Client: The target is a bacterial ribosomal-protein-alanine N-acetyltransferase: MLTEEFSKFWEIYDSSFPEDEKRDIQTQRKLLSNNKYKIILYYNKNGEMVGFVALWMLGDIVFLEHLAIKKEFRGRGYGTKILKDIKKKYPGRVVLEVEPPKDETAIRRIKFYKKAGFHFNEHHYVQPPLGRRKKPVPLKIMSYPKPVPKEKFDHLVRYINKNIHHE

The starting design is a 63-residue minibinder: DGIEKLYHIAKDAFKNGLKIFFIDDEDDDDLKLFVVDYSNEPPSEEDIKEYKKILEKIKKKEQ

In silico complex, binder last:
Amino acid sequence: MLTEEFSKFWEIYDSSFPEDEKRDIQTQRKLLSNNKYKIILYYNKNGEMVGFVALWMLGDIVFLEHLAIKKEFRGRGYGTKILKDIKKKYPGRVVLEVEPPKDETAIRRIKFYKKAGFHFNEHHYVQPPLGRRKKPVPLKIMSYPKPVPKEKFDHLVRYINKNIHHE
Amino acid sequence: DGIEKLYHIAKDAFKNGLKIFFIDDEDDDDLKLFVVDYSNEPPSEEDIKEYKKILEKIKKKEQ
């Protein structure tokens, strides 16, 4: 990723997620060299970066770790179009994390993904720390195109943790 | 201008071995996403063909 494009990406990334749900800049920059990790940048017709999606390519599973729209472009349908693009590119299983439905913002995000065909899985899940001095985060897993049965959920989590968090 | 920025973004991305493709949403003419796929995978022959098509489309939209 070119330095200028990384700076634009970072501005969106750093401003879009809580401290414990994102990596620091040096960790994120190093991650771009990982063969399983991919960032897709989305531009409008005016050449402006409107958002991105960060993915882990985990065999037959795509883990959508981060999706963000630049603040000034929110509410224009860009998130929906990005999810449509991801589903078209990766028609197999796509898995993502959401905050539990404890406040209005979290509920709206869950509804956003449900409208896109993702299923909310009730199972207990904790995101491992994303770096030094980062805390583990209780989250929930959503999955496309089908829910994850309880008997398969623990294996999925171990697989994610091994490949993304080295646990 | 915006089209010139997209042209330079596409050329720089392809020069650095990145995949690029164009999203044309028929429902919203103002929302045409130009996607740059930053990964460590080298572009295929099909990716190269798509890149050349995208550059032609960008140039034609200057009209």

Where does it sit?

Consultant: Along the target strand running from K38 to Y43, reaching the adjoining loops and the helix bearing Y78, K81 and D85. The binder's second strand pairs with that strand, with its first helix and first strand on the flanks. All structures and outcomes here are unverified predictions from a model, not measurements.

Client: Taking the start as the parent, is D12L a favourable change?

Consultant: No, it is predicted to be unfavourable. D12, in the binder's first helix, rests against target L2. Leucine might seem a natural partner there, but the mutant has no reliable docked position, so contacts cannot explain the loss.

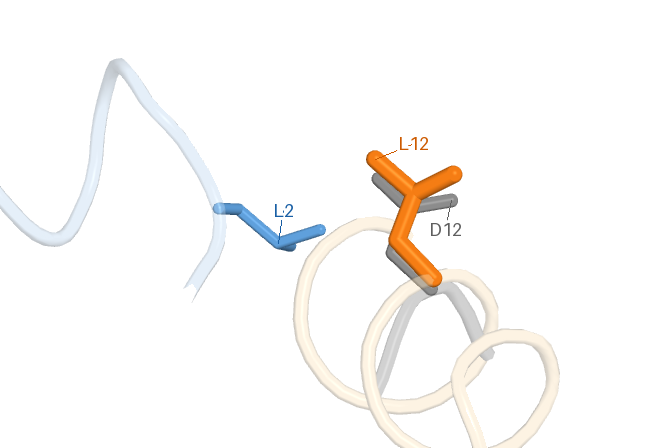
D12L beside target L2, with the old side chain in gray, the new one in orange and target residues in blue. Here and below, any dashes link polar atoms that lie close in one sampled model; some don't hold up in repeat predictions, and the text doesn't count them.

Client: Gain, loss or no change from L33K with F34I?

Consultant: A predicted loss. In the binder's second strand, L33 lies against target Y42, Y78 and K81, while F34 touches target Y43 and hydrogen-bonds to it backbone to backbone. The mutant's placement is uncertain. A positive charge among those tyrosines and beside a lysine may be costly, but either change could be responsible.

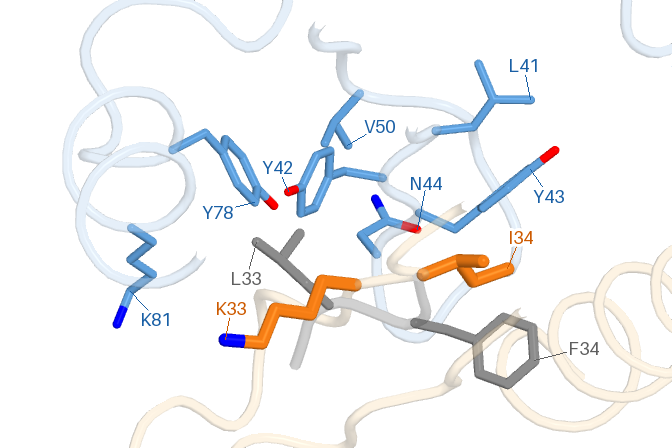
L33K and F34I laid onto the parent's pose, near target Y42, Y43, Y78 and K81.

Client: Is D25I expected to enhance or reduce affinity?

Consultant: It is expected to reduce it sharply. Binder loop residue D25 forms a salt bridge with target K81. Isoleucine cannot pair with that charge, which may be why the model no longer settles on a complex.

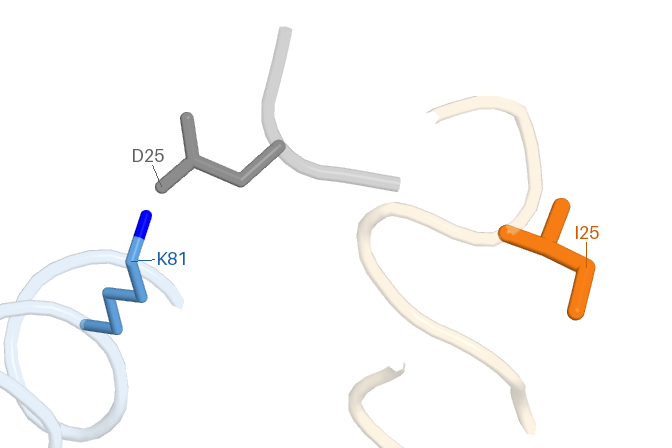
D25I laid onto the parent's pose, beside target K81.

Client: Will the target be bound less tightly after L33I and D37E?

Consultant: No, about equally tightly in the model, so the parent stays. Isoleucine meets the same target Y42, Y78 and K81. Further along the binder strand, glutamate preserves the salt bridge to target K38 and the contact with target I40. Both changes conserve the chemistry, though binder N40 loses a hydrogen bond to the backbone of target N34.

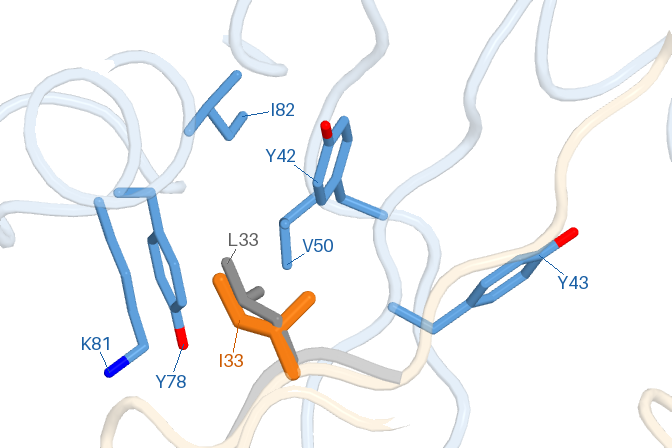
L33I among target Y42, Y78, K81 and I82.

Client: Would D37Y be favourable?

Consultant: No, the prediction is strongly unfavourable, and no trustworthy complex emerges. Tyrosine adds bulk and removes the charge facing target K38. Since the glutamate mutant holds up, I infer that an acid suits this position.

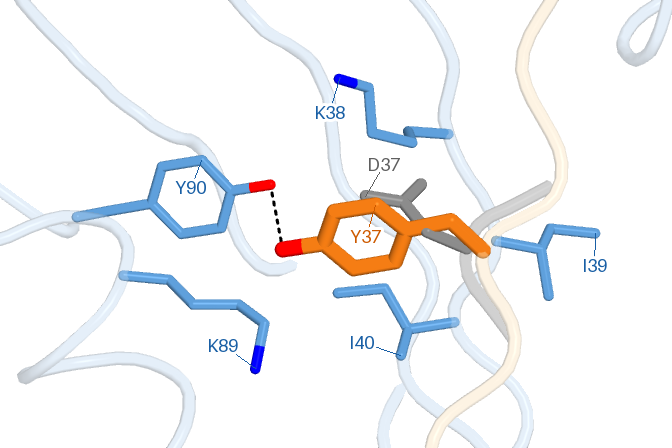
D37Y near target K38, I40, K89 and Y90.

Client: Do N16F and L31K bring a gain, a loss or no change?

Consultant: A computed loss. In the binder's first helix, N16 only grazes target L2, and phenylalanine rests against it. Loop residue L31 lies on target G77, Y78 and K81. Lysine keeps Y78 and hydrogen-bonds with the R76 backbone and K81, but gives up G77. Its charge may sit badly among these basic residues, though the two changes cannot be separated.

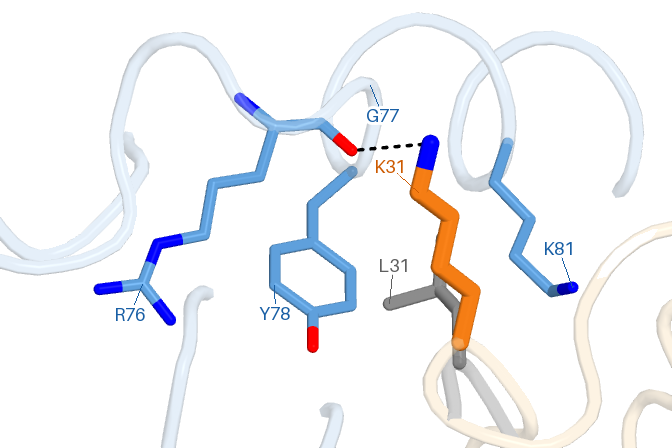
L31K near target R76, G77, Y78 and K81.

Client: Should F34L enhance or reduce affinity?

Consultant: It is expected to enhance it greatly, and this mutant becomes the parent. Leucine keeps the backbone hydrogen bond with target Y43 while giving up the ring's contact. Binder L33 now reaches target N44, and the backbone of binder D30 bonds to target Y78. Binder L31 leaves target K81, and binder K19 no longer sits close to the like charge of target K38. Perhaps the smaller side chain lets the strand seat better.

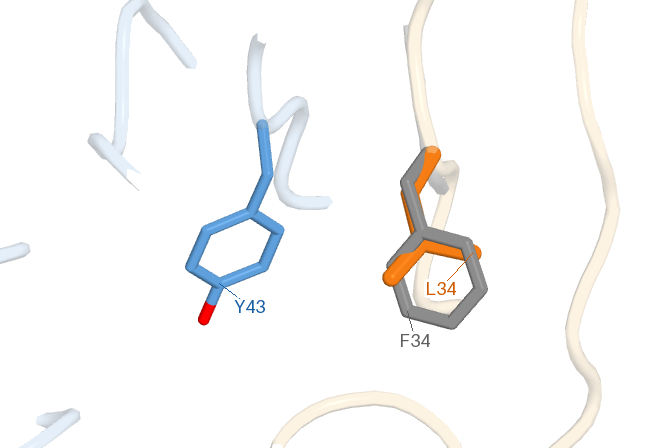
F34L beside target Y43.

Client: Is the target held less tightly with L6W and L33M?

Consultant: No, more tightly by prediction, and both changes are carried forward. L6, in the binder's first helix, only skims the target in the parent. Tryptophan lies against target N44 and K45 and hydrogen-bonds to the backbone at Y43 and N44. Flexible methionine keeps target Y42 and Y78, trading N44 and K81 for Y43 and I82. Binder D24 also gains a backbone hydrogen bond to target K81. Either change could be filling space usefully.

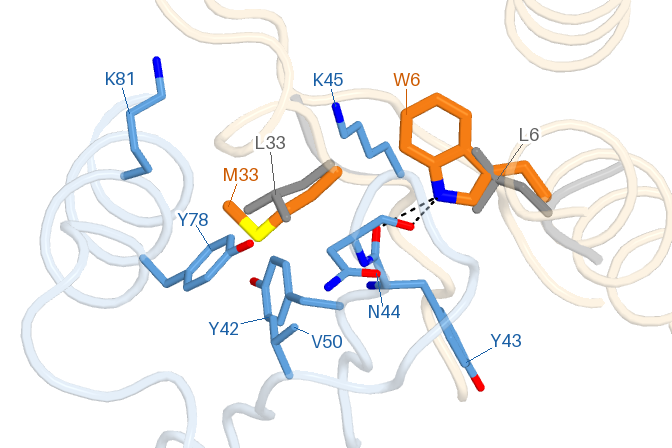
L6W and L33M around target Y42, Y43, N44, K45 and Y78.

Client: Is S39Y a favourable change?

Consultant: No, it is modelled as very unfavourable. In the loop after the binder's second strand, serine and tyrosine both touch target K38. Elsewhere, binder I23, M33 and N40 lose their respective contacts with target K81, I82 and S33. The ring may be too bulky here and shift the binder.

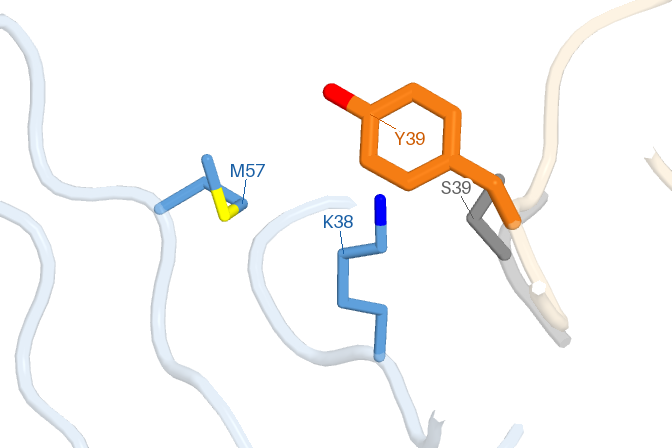
S39Y near target K38 and M57.

Client: Gain, loss or no change from F21W with L31Y?

Consultant: A large predicted loss. F21, in the binder's first strand, rests on target K89. Tryptophan adds target I40 and D85, hydrogen-bonding to the latter. Tyrosine at binder position 31 reaches target R76 and K81 but leaves Y78. Meanwhile, binder W6 loses its bond to target Y43, D24 its bond to target K81, and M33 its contact with target I82. The larger rings may gain local contacts at the expense of the overall fit.

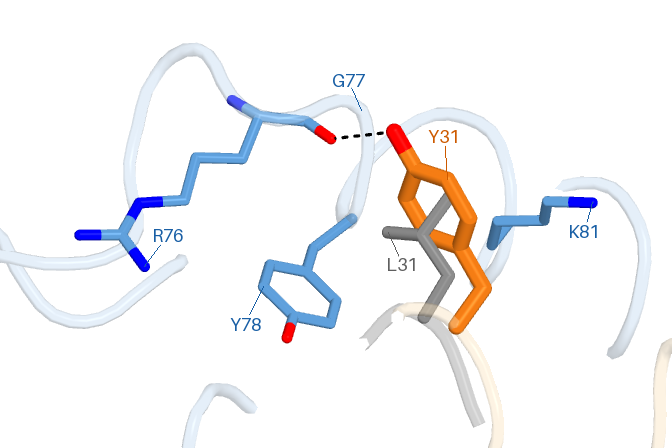
L31Y near target R76, G77, Y78 and K81.

Client: Are W6D and N16F expected to enhance or reduce affinity?

Consultant: To reduce it greatly, with no dependable arrangement for the complex. Aspartate removes the binder ring lying on target N44 and K45, a plausible cause. However, N16F, near target L2, also appears in an earlier losing pair, so it may contribute.

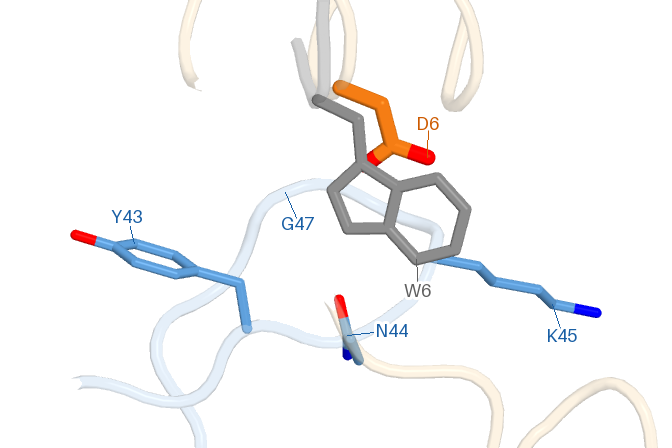
W6D near target Y43, N44, K45 and G47.

Client: Will binding be weaker after D37W and Y38V?

Consultant: Yes, much weaker in the model. Tryptophan reaches target I40, K89 and Y90 but gives up D37's salt bridge to target K38, although binder E41 picks one up. Valine keeps binder Y38's contacts with target M1, I39 and L41. Binder N40 loses its bonds to the target backbone while gaining one to target N35. Given D37Y, I suspect the swap of an acid for a ring.

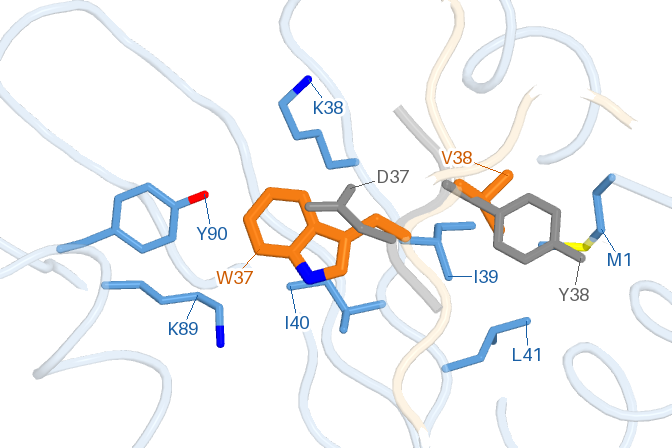
D37W and Y38V among target M1, K38, I39, I40, L41, K89 and Y90.

Client: Are Y38Q and S39G favourable together?

Consultant: Yes, they are predicted to be favourable, and this is the new parent. Glutamine retains the contacts with target M1, I39 and L41, including the backbone hydrogen bond to I39. Glycine only brushes target K38. Binder N40 gains a hydrogen bond to target N35 while leaving target S33 and the N34 backbone. Glycine may let the loop bend more comfortably, but neither change is isolated.

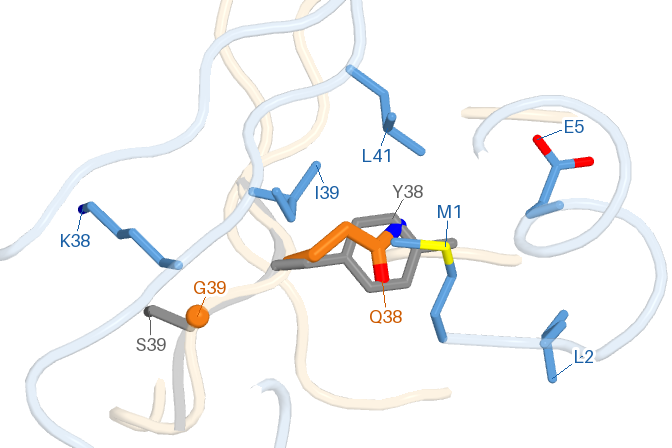
Y38Q and S39G near target M1, K38, I39 and L41.

Client: What about K32Y with N40K: gain, loss or no change?

Consultant: A modelled loss. Binder loop position 32 hardly meets the target with either side chain. N40 hydrogen-bonds to target N35 and the backbone of target L32, whereas lysine merely touches target S33. The short amide may fit better. Binder W6 also loses its bond to target Y43, and binder I23 and D24 let go of target K81.

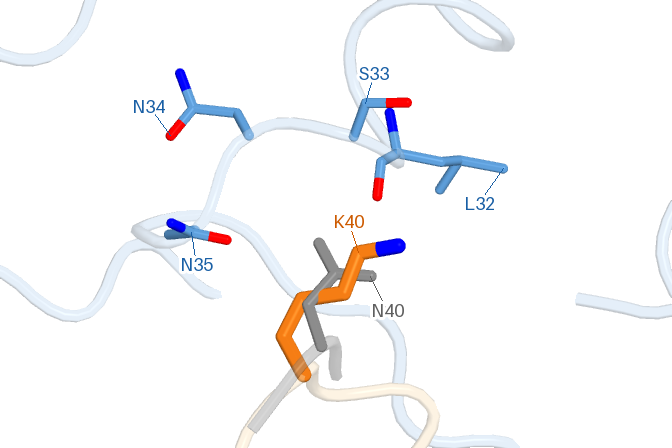
N40K near target L32, S33, N34 and N35.

Client: Should F21K with K32Y enhance or reduce affinity?

Consultant: A steep reduction is expected. Lysine at binder position 21 trades the ring's contact with target K89 for a salt bridge to target D85, while Y32 stays at the fringe. Binder W6 and D30 lose their bonds to target Y43 and Y78, respectively. The new charge pair apparently cannot compensate, but the blame may lie with either change.

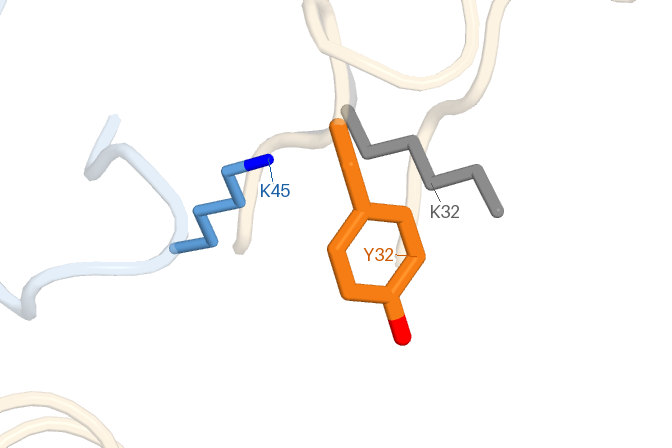
K32Y near target K45.

Client: Will the target be bound less tightly after L31D and N40K?

Consultant: Yes, less tightly by prediction. Aspartate forms a salt bridge with target K81 but abandons the leucine's contacts with target G77 and Y78. K40 again lacks the asparagine's hydrogen bonds, and binder I23 and D24 lose target K81. Both changes remove something plausibly useful.

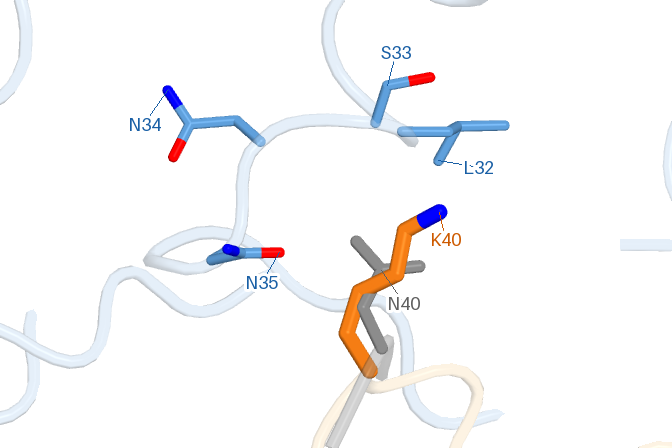
N40K beside target L32, S33, N34 and N35.

Client: Is L31D favourable when combined with K32Y?

Consultant: No, it is computed to be strongly unfavourable. D31 again trades target G77 and Y78 for the K81 salt bridge, and Y32 now rests on target K45. Binder W6 loses its bond to target Y43, and binder I23 and D24 again lose target K81. Leucine's nonpolar contact may be worth more than the charge pair, although position 31 is never changed alone.

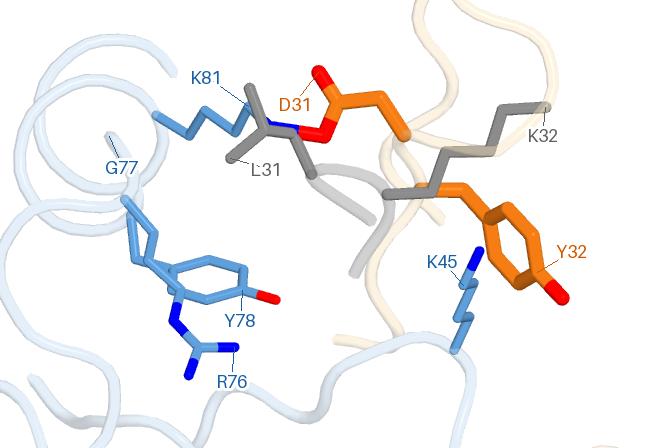
L31D and K32Y near target K45, R76, G77, Y78 and K81.

Client: Which design is best overall?

Consultant: The one carrying L6W, L33M, F34L, Y38Q and S39G. It is predicted to bind far better than the start, with a confidently modelled interface. Its sequence is: DGIEKWYHIAKDAFKNGLKIFFIDDEDDDDLKMLVVDQGNEPPSEEDIKEYKKILEKIKKKEQ

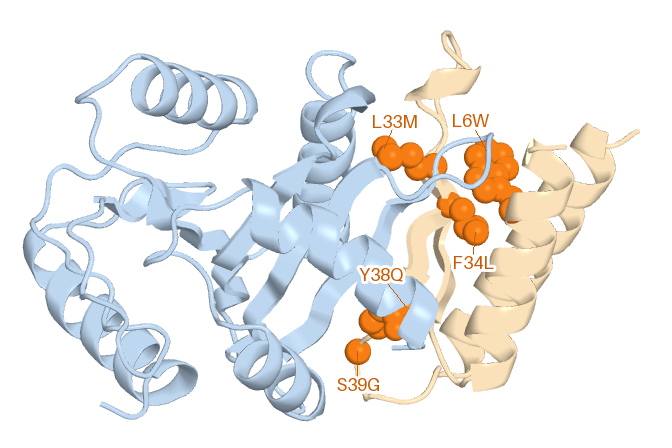
The final complex, with the target in pale blue, the binder in pale orange and side chains that differ from the start as orange spheres.

Client: What does this target want from a binder?

Consultant: The predictions favor a strand whose backbone pairs with target Y43, L41 and I39 through binder positions 34, 36 and 38. Leucine suits position 34 better than phenylalanine, and position 33 appears to want a nonpolar side chain against target Y42 and Y78. Acids at binder positions 25 and 37 meet target K81 and K38.

Around that core, the evidence comes from paired changes and is less certain. It favors tryptophan at binder position 6 against target N44 and K45, phenylalanine at 21 against target K89, leucine at 31 against target G77 and Y78, glutamine and glycine at 38 and 39, and a hydrogen-bonding asparagine at 40.

The predictions argue against replacing D12 with leucine, removing the acids at 25 and 37, or putting bulky rings at 37 and 39. Mutants carrying N16F or K32Y also fare poorly. Above all, avoid buying a new salt bridge or a larger contact at the cost of the packing and hydrogen bonds that already seat the binder.